Researcher: The target is a ChrR-like cupin domain-containing protein from Dikarya, possibly just one domain of it.

Target sequence: MAATQKEFSDSPARPPVGTSPSSRTASPWYSVGPGIWELLLNGDASTHEKSVLQWYEPNSLSANDQIITHTYIEEVILVEGELEDLTLGMAWSSGAYAYRNPGMKHGPYKASKQGCLMFVRTSSPA

The starting design is a 63-residue minibinder: MIDVAEFMKEHPLGQFEYAYDLIEIAKEEGDKELIDQITEGVKTMVQDDSRNYLLKKLEEAKQ

In silico complex, binder last:
Amino acid sequence: MAATQKEFSDSPARPPVGTSPSSRTASPWYSVGPGIWELLLNGDASTHEKSVLQWYEPNSLSANDQIITHTYIEEVILVEGELEDLTLGMAWSSGAYAYRNPGMKHGPYKASKQGCLMFVRTSSPA
Amino acid sequence: MIDVAEFMKEHPLGQFEYAYDLIEIAKEEGDKELIDQITEGVKTMVQDDSRNYLLKKLEEAKQ
């Protein structure tokens, strides 16, 4: 299912910190790992063709605690809070941007005590 | 019991939530066949980090 044309709309409130991954009260946010939530903005959640928000709760770690590689293109901009790259030992905040071709090694990540909200676009390579 | 992989395919937004809960049920009941079924379903997940996390939990549950 391809992306659709959309106007501005408000984002649903993020789940309270500590909400169980299986909690229905988090809808329309869904869990993608302990302390990590995703909201589908556009595209197809069953593929790598999507635009989402991801919310890392304060102090949460990326679900995979190892260096990450992907088979898809990943584009990220940080919207709120801070994200630490545990391999590089560097932290990034609002406005920070990353574009990852398939196979690029990155992470793992840890959100700061404020958490980290980010926009993520993924797509399949041509 | 439903086909875990088929259910997960039909509900892509709830895959982590569903598998997360089902693993705990399988562990509480000592249901090793269900652990294997969940494992096959989790292998089909598109979200790399979610998939890898759950596979690790499933491997721990087999021990």

Where does it sit?

Modeller: It covers target strand residues around Tyr30 and Val32, along with loops carrying Ser22, Ser46, Asp65 and His70. All structures and binding changes here are computational predictions, not observations.

Researcher: In the binder's fourth helix, Asn52 only grazes target Asn64. What does changing asparagine 52 to tyrosine do?

Modeller: It is predicted to stabilize the complex, and this variant becomes the running best. The tyrosine rests against target Asn64 and Gln66, probably because its broad ring reaches loop surface that asparagine cannot cover.

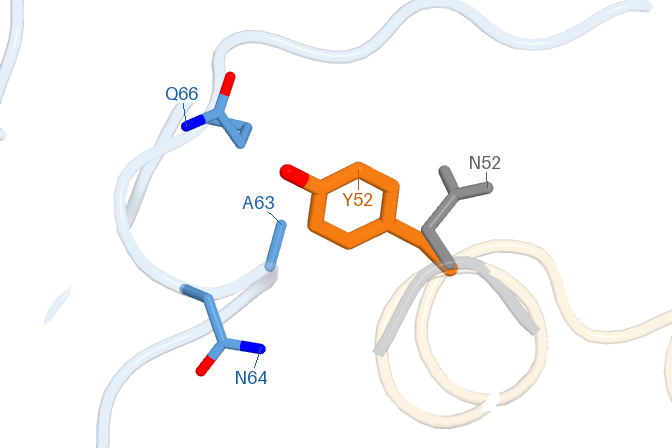
Asparagine 52 to tyrosine, with the old side chain gray, the new one orange, and target Ala63, Asn64 and Gln66 blue. These views use one predicted model apiece and draw its polar contacts as dashes; only those that persist from model to model count as bonds in the text.

Researcher: Binder Val46 lies in a loop against target Ser46, Thr47 and His48. How about valine 46 to isoleucine?

Modeller: The modelled interface improves, so the change is kept. Isoleucine touches target Ser46 and Thr47 but not His48, while binder Tyr52 gains a hydrogen bond to target Asp65. The larger side chain may adjust how the binder sits.

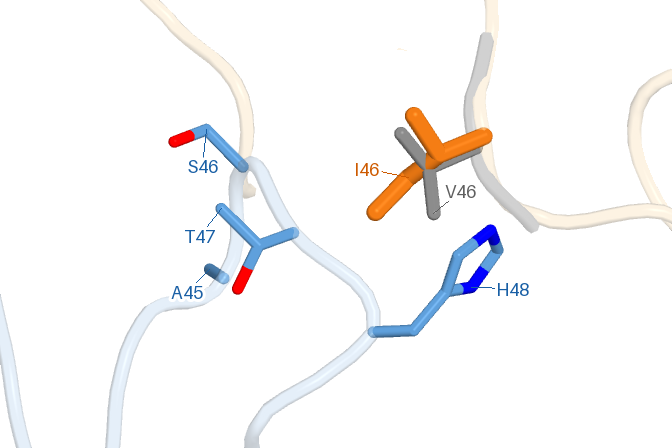
Valine 46 to isoleucine, beside target Ser46, Thr47 and His48.

Researcher: Binder Tyr52 now contacts target Asn64, Asp65 and Gln66. What follows from tyrosine 52 to aspartate?

Modeller: That is expected to reduce affinity, and tyrosine stays. Aspartate hydrogen-bonds to target Asn64, but the ring's contacts disappear, as do some made by binder Phe16 and Gln47. The new bond apparently cannot replace the lost packing.

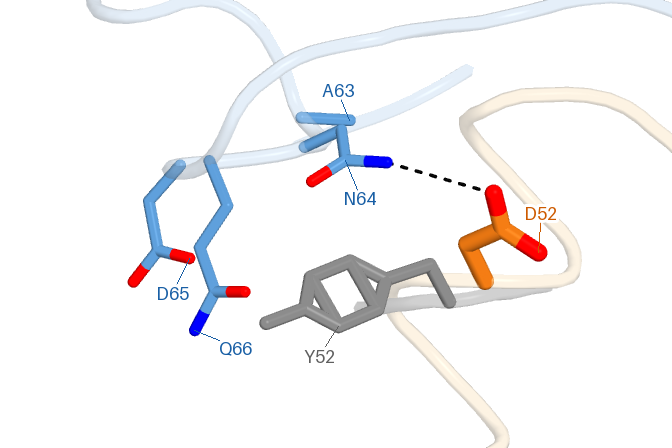
Tyrosine 52 to aspartate, near target Asn64, Asp65 and Gln66.

Researcher: Binder Asp48, early in the fourth helix, touches and hydrogen-bonds to target His70. And aspartate 48 to glutamate?

Modeller: This change is expected to enhance affinity and joins the running best. Glutamate lies against target His48, His70, Thr71 and Tyr72, hydrogen-bonding to Thr71's side chain and backbone. Binder Asp49 also gains a hydrogen bond to target His70. The extra methylene probably lets the same charge reach better partners.

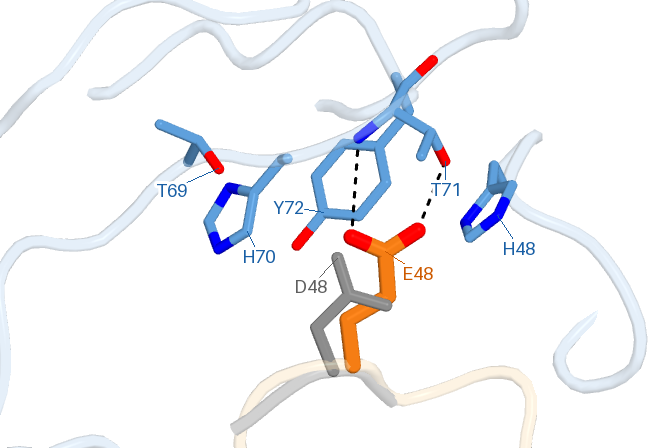
Aspartate 48 to glutamate, with target His48, His70, Thr71 and Tyr72.

Researcher: What about tyrosine 52 to arginine, replacing the binder ring that meets target Asn64 and bonds to Asp65?

Modeller: The modelled interface deteriorates sharply, so the variant is dropped. Arginine still touches target Asn64 but bonds to Thr69 instead of Asp65, and binder Asp49 loses target His70. A long, flexible chain seems a poor substitute for the ring.

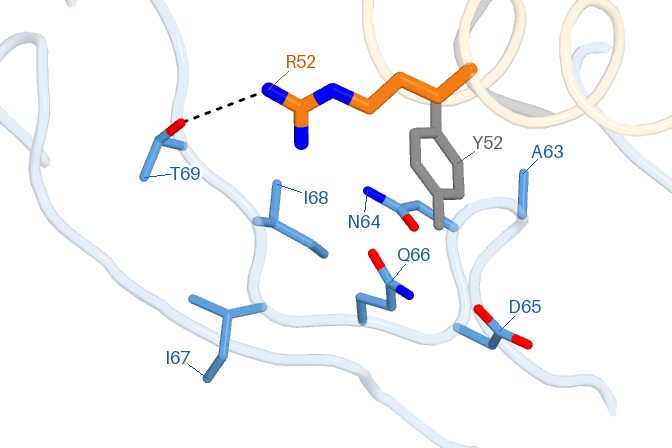
Tyrosine 52 to arginine, alongside target Asn64, Asp65 and Thr69.

Researcher: Binder Lys62, near the end of the fourth helix, has no lasting target contact. Does lysine 62 to arginine matter?

Modeller: Predicted affinity is essentially unchanged, and lysine remains. Arginine makes no lasting contact either, which likely explains it.

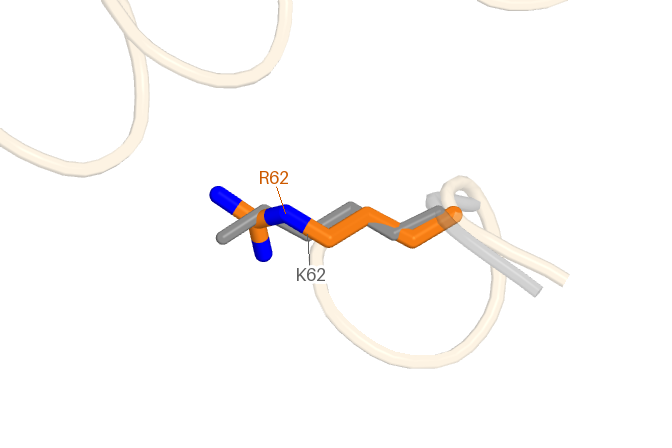
Lysine 62 to arginine, with no target residue near enough to draw.

Researcher: In the second helix, binder Asp21 hydrogen-bonds to target Ser22. How does aspartate 21 to tryptophan fare?

Modeller: It is predicted to destabilize the complex greatly and is not kept. Tryptophan only brushes target Ser22, and binder Asp49 parts from target His70. A bulky ring probably finds little to bury itself against beside this small polar residue.

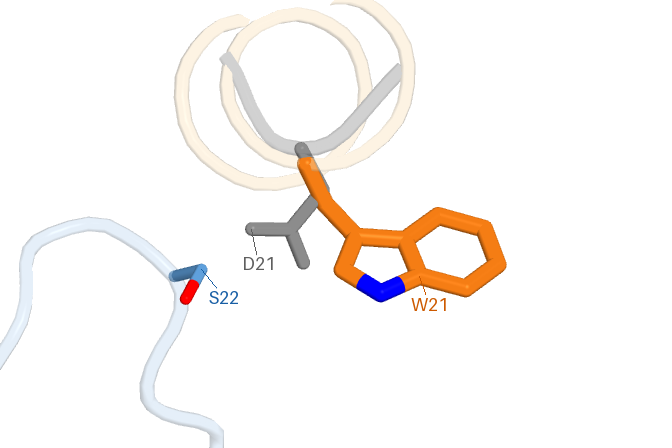
Aspartate 21 to tryptophan, next to target Ser22.

Researcher: Binder Leu13, in a loop, nestles against target Tyr30, Leu40 and Ala45. What of leucine 13 to phenylalanine?

Modeller: The swap is expected to reduce affinity, so leucine stays. Phenylalanine touches the same residues, and the contacts offer no clear explanation, although binder Asp49 loses its packing against target His70.

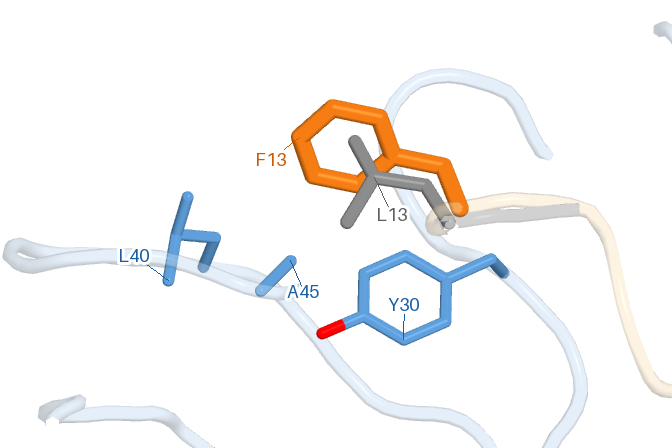
Leucine 13 to phenylalanine, among target Tyr30, Leu40 and Ala45.

Researcher: Binder Tyr53, in the fourth helix, rests on target Pro34 and Ala63. What happens with tyrosine 53 to valine?

Modeller: The modelled interface deteriorates severely, and the running best stands. Valine reaches target Ala63 but not Pro34, and binder Glu48 and Asp49 lose contacts too. Aromatic rings stack well on proline, so losing that pairing plausibly contributes.

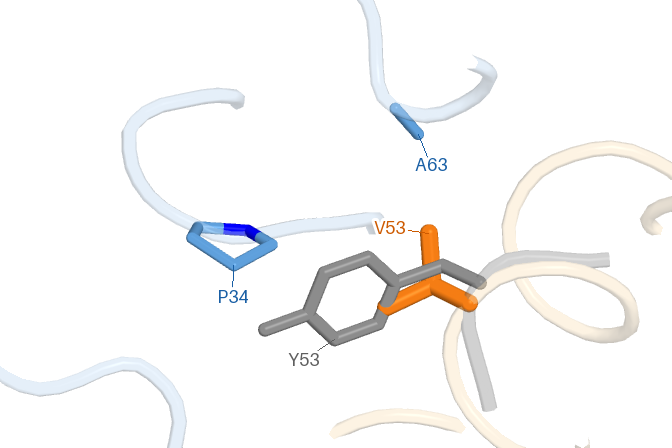
Tyrosine 53 to valine, with target Pro34 and Ala63.

Researcher: With binder Glu48 now present, Tyr52 contacts target Asn64 and Asp65. How does tyrosine 52 to aspartate behave in this setting?

Modeller: Again it is predicted to destabilize the complex and is set aside. Aspartate scarcely reaches target Asn64, and its charge may be unwelcome near target Asp65.

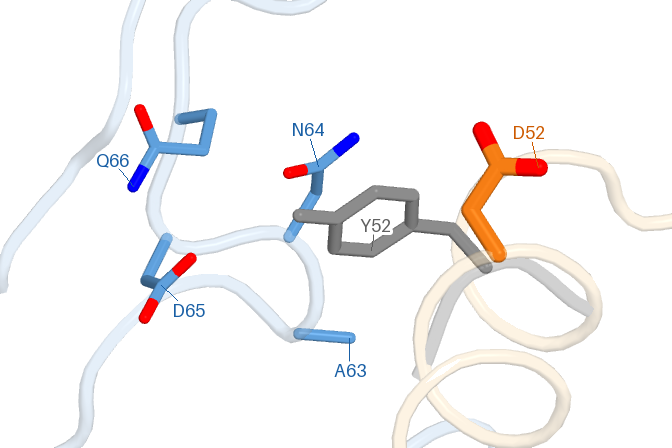
Tyrosine 52 to aspartate, beside target Ala63, Asn64, Asp65 and Gln66.

Researcher: Consider glutamate 6 to lysine together with glutamine 47 to asparagine. Binder Glu6, in the first helix, has no stable target contact, while binder Gln47 hydrogen-bonds from a loop to target Glu38.

Modeller: Together they are expected to enhance affinity, and both carry forward. Binder Lys6 has no stable contact, and Asn47 only skims target Val32 and Glu38. Elsewhere, binder Glu17 gains contact with target Tyr30 and a hydrogen bond to the backbone of target Ser31. The benefit may be indirect, and neither change can be credited alone.

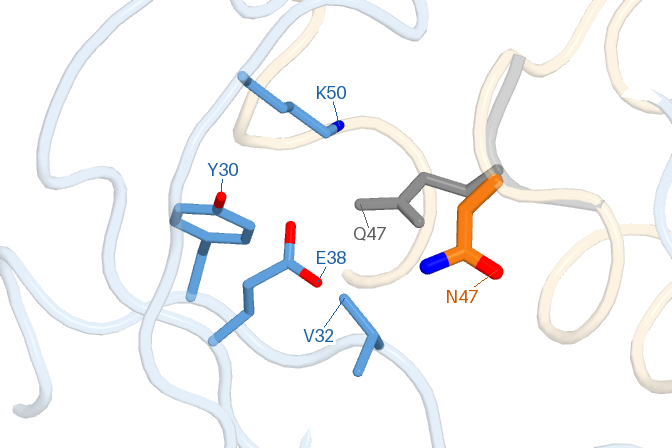
Glutamine 47 to asparagine, near target Tyr30, Val32, Glu38 and Lys50.

Researcher: Binder Asp49, in the fourth helix, touches target Asn64 and His70, hydrogen-bonding to the latter. What does aspartate 49 to leucine do?

Modeller: It is predicted to destabilize the complex greatly, so aspartate stays. This variant cannot be placed reliably on the target, leaving its contacts unknown. A hydrophobic side chain presumably suits this polar spot poorly.

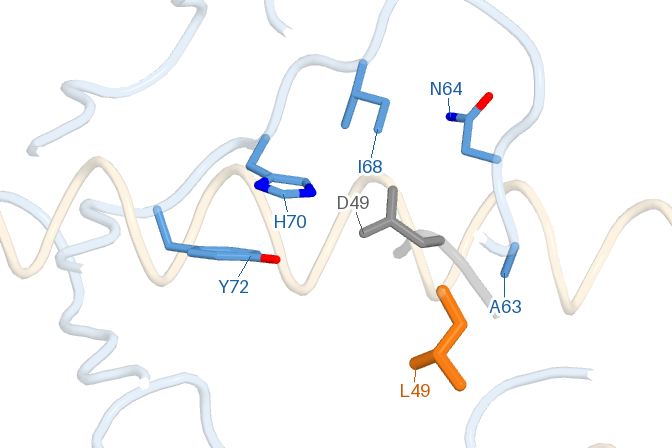
Aspartate 49 to leucine, overlaid on the earlier design's pose near target Asn64 and His70.

Researcher: And isoleucine 38 to valine, at a position in the binder's third helix without persistent target contact?

Modeller: The modelled interface is about as good as before, and isoleucine is retained. Valine also stays clear of the target, so the trimming appears harmless.

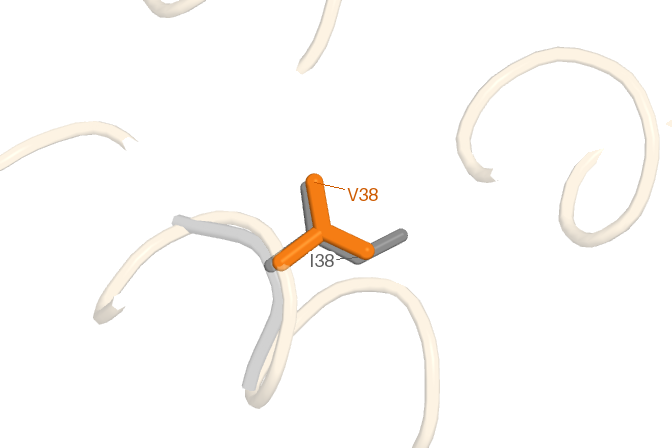
Isoleucine 38 to valine, with no target residue close enough to show.

Researcher: Back at binder Asp49, against target Asn64 and His70, how does aspartate 49 to glutamate fare?

Modeller: It is expected to reduce affinity substantially and is discarded. Glutamate touches target Asn64, Ile68 and His70 without the hydrogen bond, while binder Glu48 loses packing against target His48, Thr71 and Tyr72. The charge is the same, so the extra length is the likely problem.

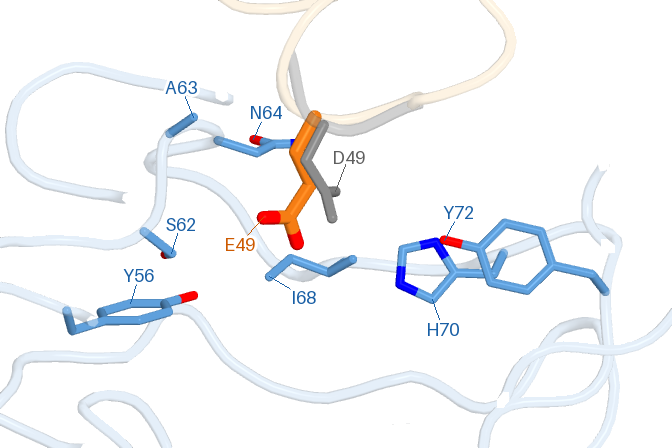
Aspartate 49 to glutamate, with target Asn64, Ile68, His70 and Tyr72.

Researcher: What about aspartate 21 to glutamate plus glutamate 48 to aspartate? Binder Asp21 touches target Ser22, and binder Glu48 spans target His48 and His70 through Tyr72.

Modeller: The modelled interface deteriorates, and neither is kept. Binder Glu21 forms a salt bridge with target Arg24, but binder Asp48 only hydrogen-bonds to target His70, which binder Asp49 lets go. Shortening residue 48 is the likelier cause, given the earlier single change there, though this pair cannot separate the effects.

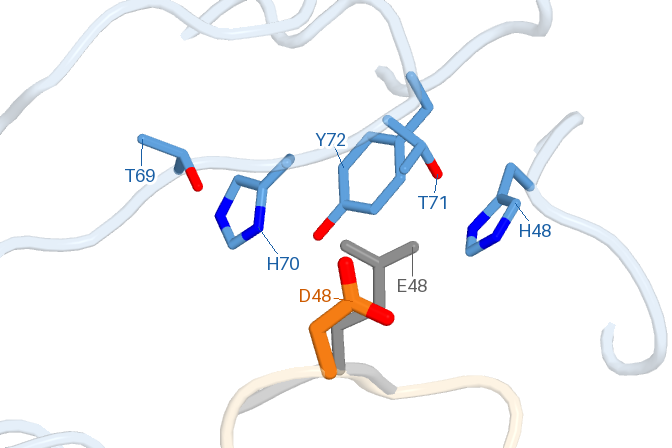
Glutamate 48 to aspartate, beside target His48, His70, Thr71 and Tyr72.

Researcher: Binder Tyr52 still meets target Asn64 and Asp65. What comes of tyrosine 52 to asparagine, restoring the starting residue?

Modeller: Reverting is predicted to destabilize the complex strongly, so tyrosine remains. Asparagine hardly reaches target Asn64, and binder Glu48 and Asp49 lose contacts with target His70. The ring may help seat this whole stretch of helix.

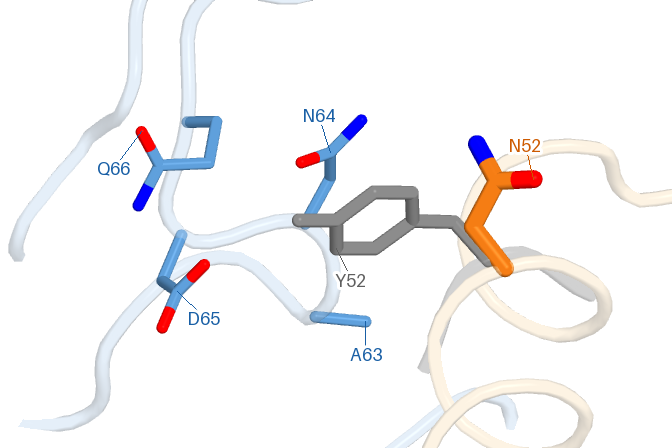
Tyrosine 52 to asparagine, near target Asn64 and Asp65.

Researcher: How about tyrosine 53 to alanine, where the binder's ring lies on target Pro34 and Ala63?

Modeller: That is expected to reduce affinity, and it is not adopted. Like valine, alanine keeps target Ala63 and loses Pro34. Its milder penalty might reflect alanine's better fit in helices, although the two variants have different backgrounds.

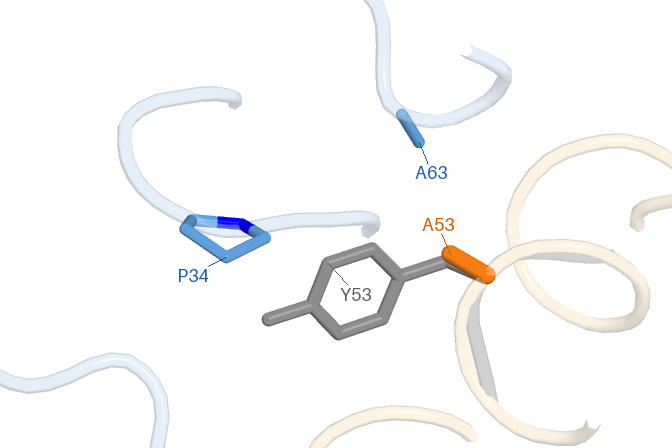
Tyrosine 53 to alanine, beside target Pro34 and Ala63.

Researcher: Binder Asp21 sits against target Ser22. What does aspartate 21 to glutamine bring?

Modeller: Predicted affinity holds about level, and the running best is unchanged. Glutamine just brushes target Ser22, and binder Glu17 loses its contact with target Tyr30 and its bond to Ser31. A negative charge at position 21 seems dispensable.

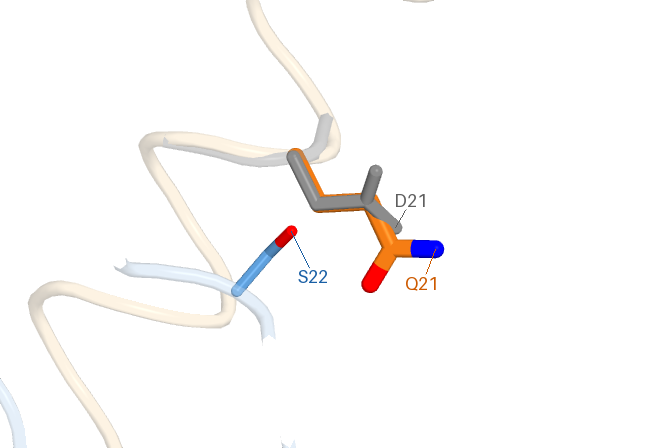
Aspartate 21 to glutamine, with target Ser22.

Researcher: Which design is best overall?

Modeller: The one combining glutamate 6 to lysine, valine 46 to isoleucine, glutamine 47 to asparagine, aspartate 48 to glutamate and asparagine 52 to tyrosine. Together these are expected to enhance affinity greatly over the start, and the interface is modelled with confidence.

Its sequence is: MIDVAKFMKEHPLGQFEYAYDLIEIAKEEGDKELIDQITEGVKTMINEDSRYYLLKKLEEAKQ

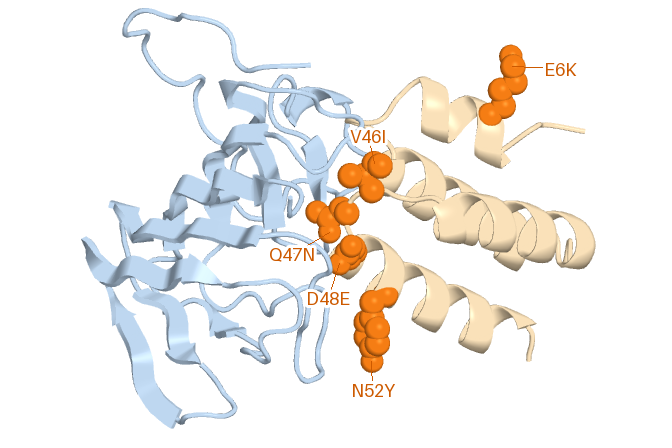
The whole final complex, with the target pale blue, the binder pale orange and side chains that differ from the start as orange spheres.

Researcher: So what does this target want from a binder?

Modeller: The predictions favor a fourth helix with precisely sized acids and aromatic rings. Binder position 48 needs glutamate's reach toward target Thr71, whereas 49 needs the shorter aspartate beside target His70. Tyrosine suits binder position 52, against target Asn64 and Asp65, and position 53, against target Pro34. In the binder's loops, isoleucine is preferred to valine at 46, and leucine to phenylalanine at 13.

Binder Phe16 lies across target Ser31 through Pro34, binder Ser50 bonds to the backbone of target Val32, and binder Lys56 pairs with target Asp65, though no variant tests them. The predictions argue against removing either interface tyrosine at 52 or 53, shortening residue 48, making residue 49 longer or hydrophobic, and putting tryptophan at 21, where a modest polar side chain suffices.